Q: Which surface of the target, Discriminator of mRNA degradation, does this minibinder cover?

A: Its second helix lies on a largely hydrophobic patch of loops, while its third crosses neighbouring strands and a cluster of charged side chains. All structures and binding effects here are model predictions, and experiments might disagree.

Q: Here are the sequences.

Target: MSRLNFTGKKVKVKSSGKCMLSVWRFDEDREYEILMDRQNDLHISDNRCLALCLCITEDGKRLYALGVESIYSIEVIK

Starting binder: MKELLQAILDQLDRNADEFPDGMVLPFAEGVFLIVLMAVMAGNYDQDDLLDIRKAFVRRGRDYPDVRVEDIKRFLREYRDQ

Folding the sequences together gives this model.
């Protein structure tokens, strides 16, 4: 049920590192809606509709960007 | 799925001068490279690309770095399963 607690909520994305191959495009102040994919995993769509997969932390309270958490940090907004 | 995996592999081969097999990338940039190659190929299903990316991360999650040749091996193995 923890995935359902996030569906429909929005996030802000902050870049916390430099990436040579920057492919996702996010605006720091823009809010992005959390959606579910066909496997019921969470994602958001960037400014060009490119999906970024999100995972729930072990404590169930926060989200992280799967595989690229060293670059992007995720802040959940109500 | 097999078509997208082959398209990514073909795109990596086309860009081998910039991303040679021996190149070492921070793991996150390996994820970016897979996604970038799919976008450059222009023939991708977003759900398939999500699945590929999730599989790549789950397989290599504890490694700080990855070689381009390791990415190619992952893609071939995933294609052939």
């Amino acid at each position: 049920m923890s995935r359902l607690n996030f569906t429909g909520k929005k996030v802000k994305v902050k870049s916390s590192g430099k990436c040579m191959l920057s492919v996702w495009r996010f605006d720091e102040d823009r809010e992005y809606e959390i959606l579910m994919d066909r496997q019921n995993d969470l994602h958001i769509s960037d400014n060009r509709c490119l999906a970024l997969c999100l995972c729930i932390t072990e404590d169930g309270k926060r989200l992280y960007a799967l595989g690229v958490e060293s670059i992007y940090s995720i802040e959940v907004i109500k | 799925m097999k078509e997208l995996l082959q398209a990514i592999l073909d795109q990596l081969d086309r860009n081998a001068d910039e991303f040679p097999d021996g190149m070492v990338l921070p793991f996150a940039e390996g994820v970016f490279l897979i996604v970038l190659m799919a976008v450059m190929a222009g023939n991708y299903d977003q759900d398939d690309l999500l699945d590929i990316r999730k599989a790549f991360v789950r397989r290599g999650r504890d490694y700080p770095d990855v070689r381009v040749e390791d990415i190619k091996r992952f893609l071939r193995e995933y294609r052939d399963q």

Each design is compared with the reference, the best binder so far. Do the binder substitutions E29M and Q46W favour or disfavour binding?

A: They are predicted to disfavour it. E29 in helix 2 and Q46 in helix 3 hydrogen-bond to the target's backbone, the former at M20, the latter at C49 and A51. The variant has no reliable docked arrangement. Losing polar anchors or adding bulk could be responsible, but neither substitution is isolated.

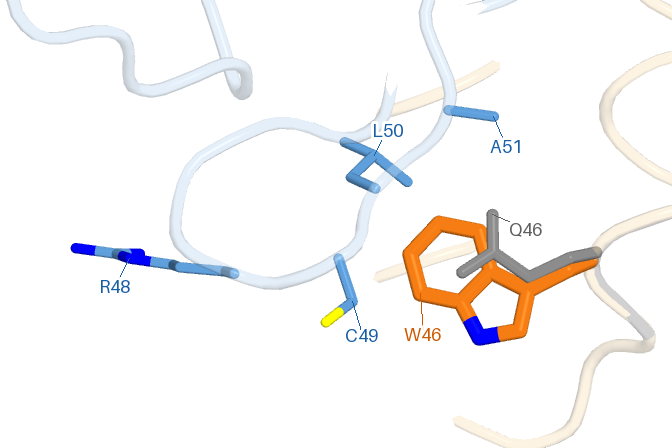
Q46W near target C49, L50 and A51, with the old side chain gray, the new one orange and target residues blue. Each close-up shows one of several predicted models, with close polar atoms joined by dashes; a bond that most other predictions lack is treated as absent in the text.

Q: Does the F32Y, V35T design retain, exceed or fall short of the reference's binding?

A: It retains it, as modelled. In helix 2, Y32 keeps most of phenylalanine's contacts and hydrogen-bonds to target Y72. T35, shaped like valine, still meets target V23, W24 and L50. The added hydroxyls appear tolerated.

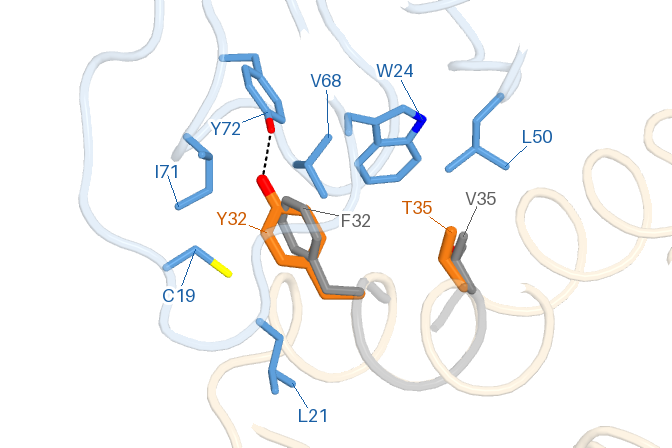
F32Y and V35T with target L21, W24, L50 and Y72.

Q: Is binding better after Q46M?

A: Not better; the prediction is about unchanged. Methionine trades glutamine's backbone hydrogen bonds for packing against target A51, so those bonds seem replaceable.

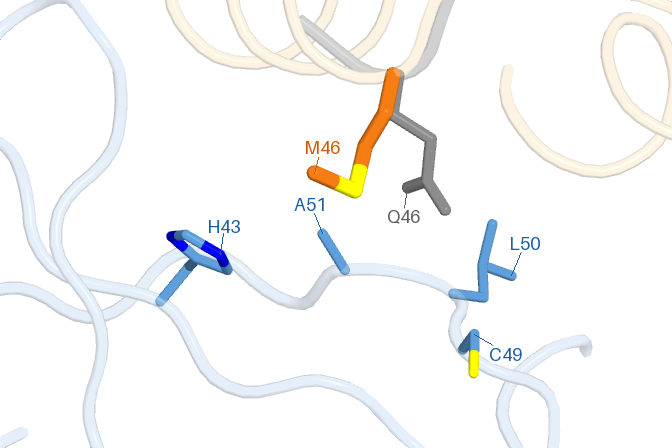
Q46M beside target C49, L50 and A51.

Q: Does pairing F19W with D47S improve binding, or is it a liability?

A: Neither; it is predicted to be neutral. Loop residue 19 still leans on target L21, and serine in helix 3 touches target R38 as aspartate does. The larger ring finds no new partner.

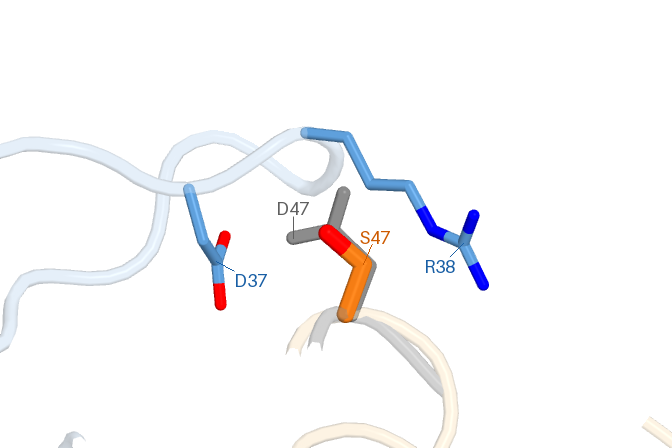
D47S next to target D37 and R38.

Q: Is the effect of F19I with L25Y enhancing, neutral or detrimental?

A: Neutral, by the prediction. I19 loses steady contact with target L21, while strand residue 25, which only grazes target M20 as leucine, reaches L21 as tyrosine. One contact may substitute for the other.

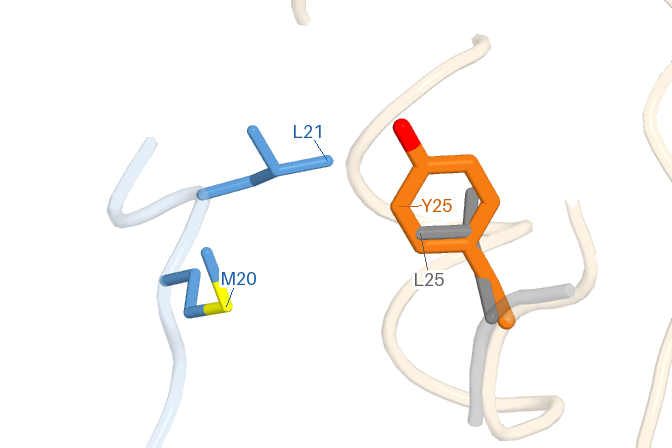
L25Y alongside target M20 and L21.

Q: If F19Y were the only difference, would binding remain the same?

A: Yes, it is expected to stay about the same. Tyrosine rests against target L21 like phenylalanine, and its hydroxyl gains no hydrogen bond to the target.

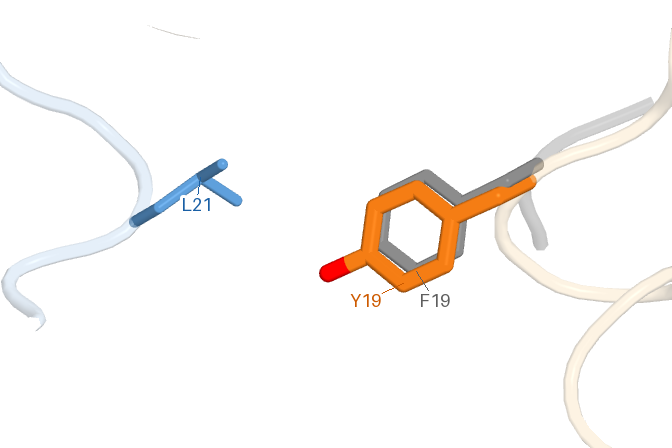
F19Y beside target L21.

Q: Does R53Q favour or disfavour binding?

A: It strongly favours predicted binding, and this design becomes the reference. Arginine in helix 3 lies against target W24 with no salt bridge to the target, whereas glutamine only brushes W24 and A51. Binder L50 gains contact with target H43, although binder D51 now lies near the like-charged target D37. Plausibly, removing a long, charged side chain from hydrophobic surroundings lets the helix settle better.

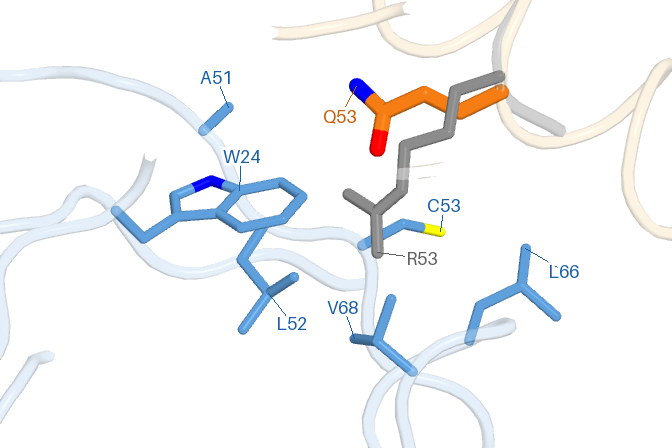
R53Q among target W24, A51, L66 and V68.

Q: Does D47Q retain, exceed or fall short of this new reference?

A: It retains the computed binding. The longer, neutral side chain keeps touching target R38, hydrogen-bonds to its backbone and reaches target D37, yet these additions bring no clear benefit.

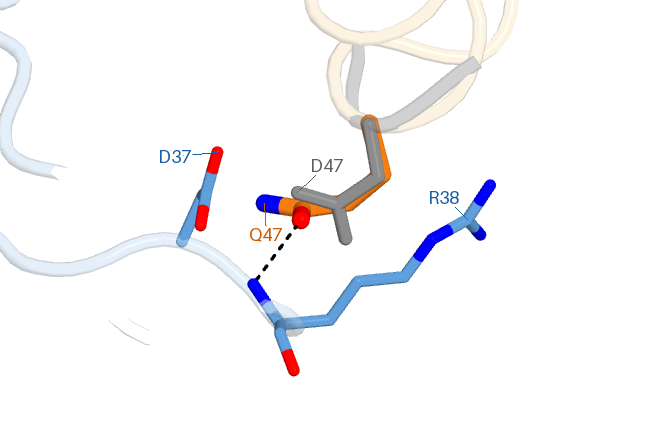
D47Q with target D37 and R38.

Q: Is binding better after E29Y and L33V?

A: No, it is predicted to be worse. In helix 2, tyrosine exchanges contact with target M20 for L21 and a backbone hydrogen bond to target K18. The shorter V33 nearly loses its contact with L21. Either a bulky residue 29 or thinner packing at 33 could be the cost.

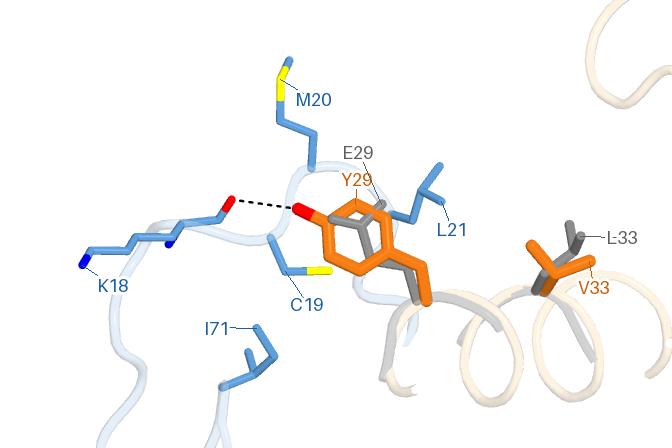
E29Y and L33V near target K18, C19, M20 and L21.

Q: Does F32I with D47Q improve binding, or is it a liability?

A: It improves predicted binding, and both substitutions enter the reference. Phenylalanine reaches across to target W24, I71 and Y72, while isoleucine keeps to target L21, S22 and V23. Binder A28 and V39 gain target I71 and V23, respectively. Q47 hydrogen-bonds to target D37 and the R38 backbone, while binder D48 and D51 lose their salt bridges to R38. Since D47Q alone is neutral, the gain probably needs F32I, perhaps because it reseats helix 2.

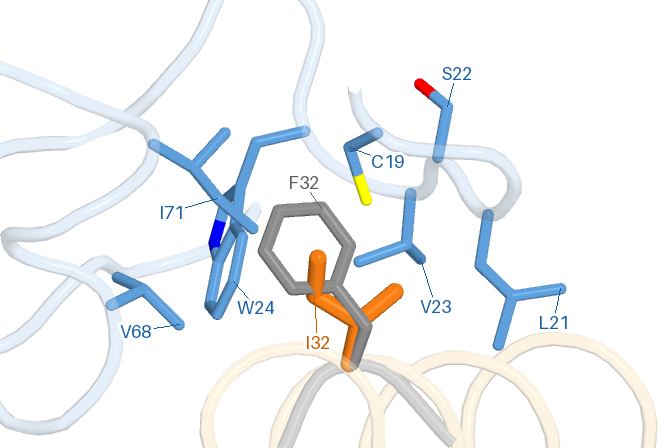
F32I against target L21, S22, V23 and W24.

Q: How would you classify I32E with Q46N: enhancing, neutral or detrimental?

A: Neutral, as computed. Glutamate hydrogen-bonds to target Y72 and the V23 backbone, which may offset placing a charge in a hydrophobic patch. N46 preserves glutamine's backbone bonds. The salt bridges to target R38 return, while binder Q47 loses its bond to target D37.

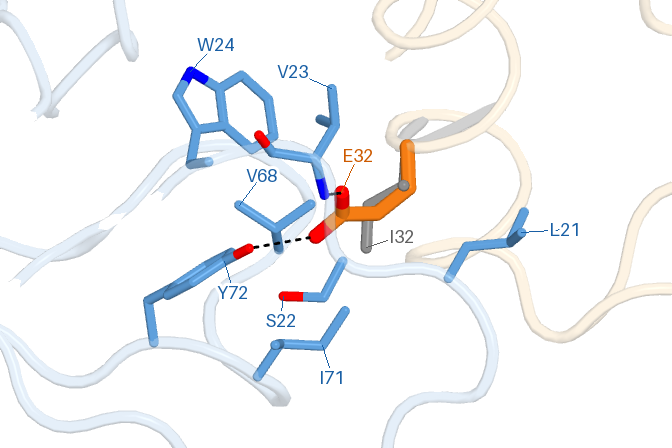
I32E with target V23, W24 and Y72.

Q: Would binding remain the same with only E69A?

A: Yes, the prediction hardly moves. This position in helix 4 has no lasting contact with the target as either residue.

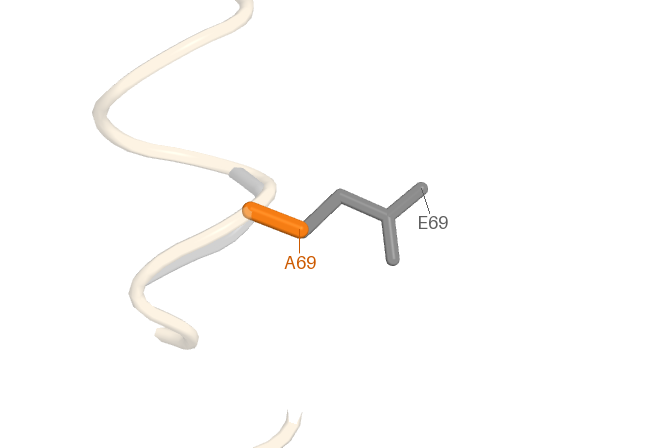
E69A, with no target residue close enough to draw.

Q: Does L36V favour or disfavour binding?

A: It disfavours it in the prediction. Both side chains touch target V23 from helix 2, while binder I32 shifts from target S22 toward V68. The contacts say little about why, but valine is shorter and less suited to helices, so it may support this patch less well.

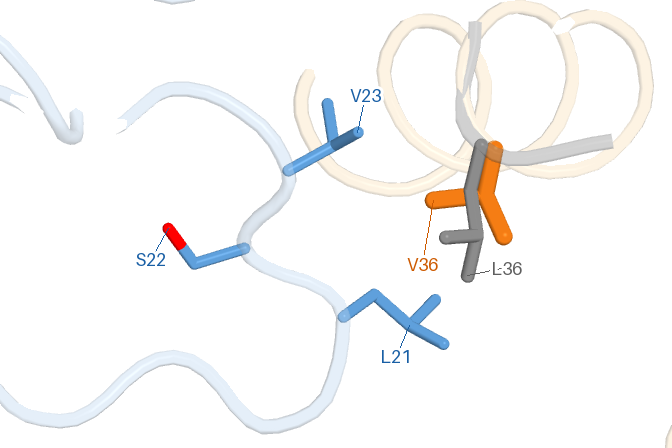
L36V by target L21, S22 and V23.

Q: Does the E29D, D45H design retain, exceed or fall short of the reference?

A: It is expected to retain its binding. E29 now touches only target C19, whereas the shorter aspartate also hydrogen-bonds to the backbone of target M20 and L21. Loop residue 45 gives up a faint contact with target R38.

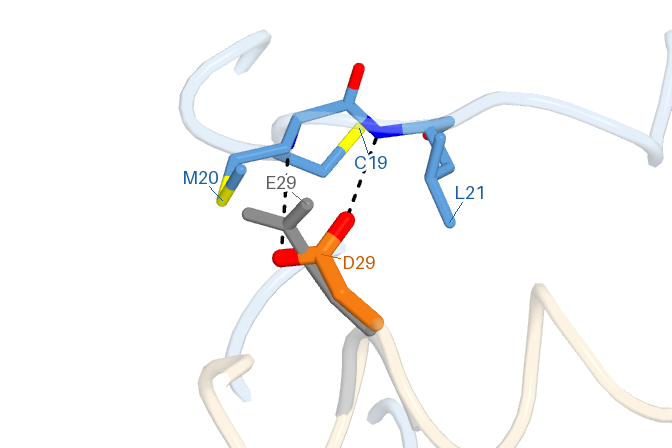
E29D beside target C19, M20 and L21.

Q: Is binding better when E29D comes with D45N instead?

A: Not better; the modelled binding is again similar. D29 makes the same backbone bonds, and N45 also stays clear of the target. Extra hydrogen bonds at an exposed edge may merely replace bonds to water.

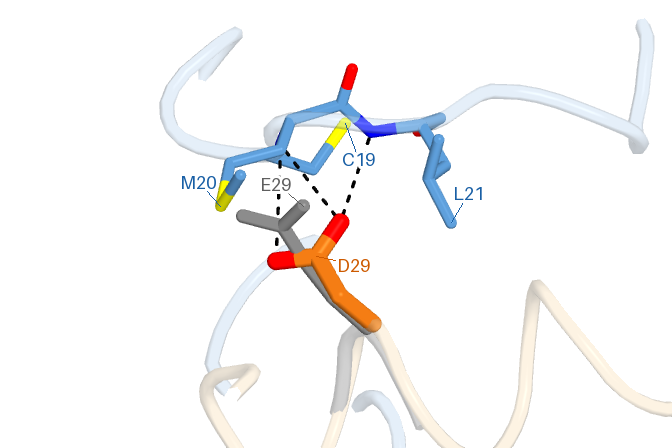
E29D with target C19, M20 and L21.

Q: Does I32S with Q46N improve binding, or is it a liability?

A: Neither; the predicted effect is neutral. Serine keeps only target L21 from isoleucine's contacts, N46 holds the target backbone, and the salt bridges to target R38 reappear. In this pairing, position 32 apparently needs little bulk.

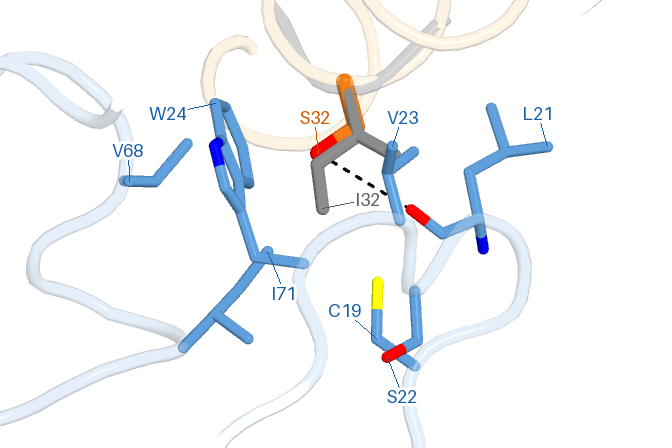
I32S near target L21, S22 and V23.

Q: Is L50M with D62G enhancing, neutral or detrimental?

A: Enhancing, by the prediction, and both are carried into the reference. In helix 3, binder L50 touches target A51 and C53; the longer, flexible methionine also reaches target D37 and H43. Binder D45 gains a salt bridge to target R38, while binder K54 leaves target C53. Loop residue 62 has no steady target contact either way. Methionine's reach is a plausible cause, but an effect of glycine on the loop cannot be excluded.

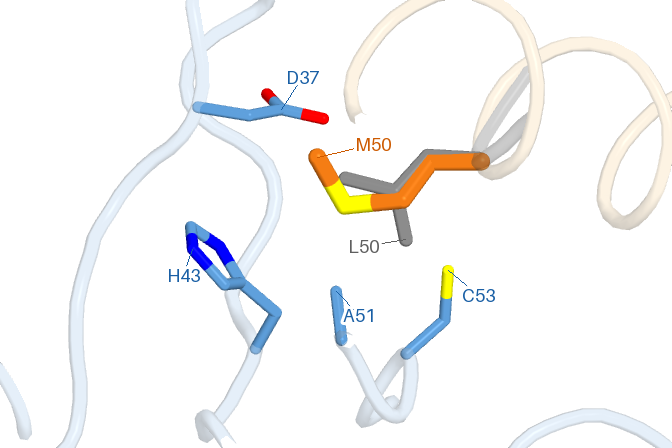
L50M among target D37, H43, A51 and C53.

Q: If F27I and I32L were the only differences, would binding remain the same?

A: No, it is predicted to decrease. In helix 2, residue 27 skims target G67 before and after. Leucine spreads toward target C19, W24, V68 and I71, much like the original phenylalanine, while binder E29 loses target C19 and binder V39 loses target V23. Leucine may displace the helix, or losing F27 may disturb the binder's own packing.

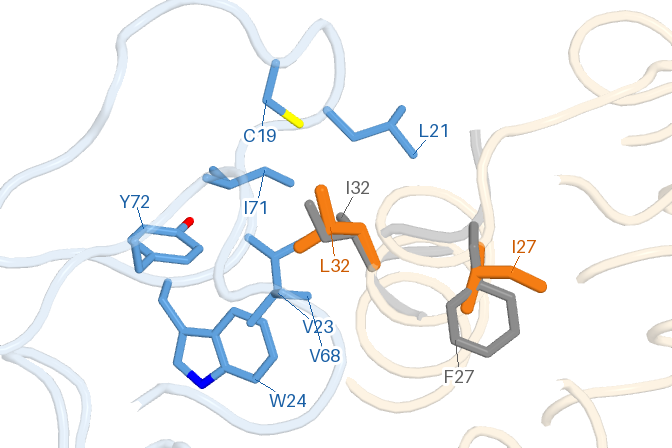
I32L and F27I with target L21, W24, V68 and I71.

Q: Do V39E and Y44F favour or disfavour binding?

A: They do neither, as modelled. Glutamate in helix 2 keeps valine's contact with target V23 but loses target L50. Loop residue 44 still rests on that leucine, apparently without needing its hydroxyl.

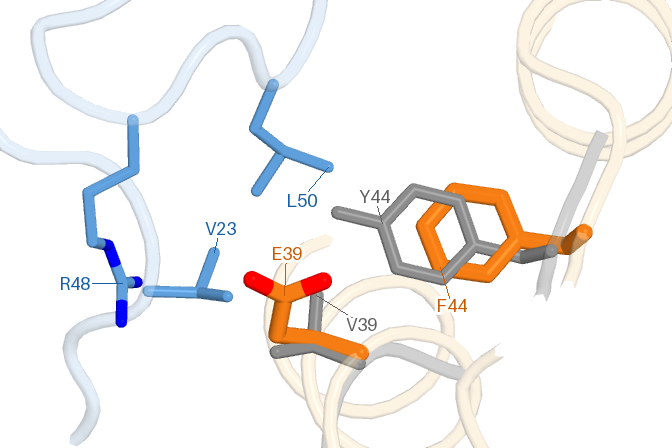
V39E and Y44F near target V23, R48 and L50.

Q: Which design is best overall?

A: The one carrying F32I, D47Q, L50M, R53Q and D62G. Its predicted binding is far better than the starting binder's, and its interface is modelled with confidence.

Final binder: MKELLQAILDQLDRNADEFPDGMVLPFAEGVILIVLMAVMAGNYDQQDLMDIQKAFVRRGRGYPDVRVEDIKRFLREYRDQ

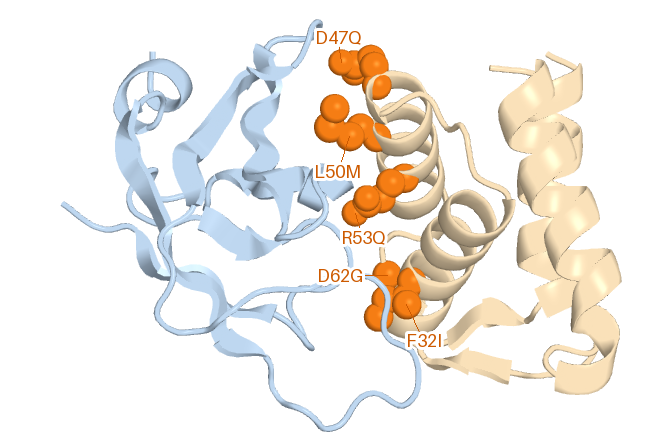
The final complex, with the target pale blue, the binder pale orange and the side chains that differ from the start as orange spheres.

Q: What does this target want from a binder?

A: The predictions favour a mostly aliphatic helix 2, with binder A28, V31, I32, L33, V35 and L36 covering target L21 through W24, V68 and I71. Leucine is preferred to valine at binder position 36. Position 32 accepts isoleucine and, alongside Q46N, serine or glutamate, so broad contact there is no goal in itself. Position 29 works with either acidic residue.

In helix 3, the clearest preference is for glutamine over arginine at binder position 53. Methionine at 50 and glutamine at 47 belong to favoured combinations, and glutamine or asparagine at 46 can bond to the target's backbone. Binder K54 pairs with target D37 and D41, and binder V57 covers target L66 and G67, though neither is varied here. Binder positions 19 and 69 look permissive.

The predictions argue against keeping R53, shortening L36, and the pairs E29M with Q46W, E29Y with L33V, and F27I with I32L, where the blame cannot be divided.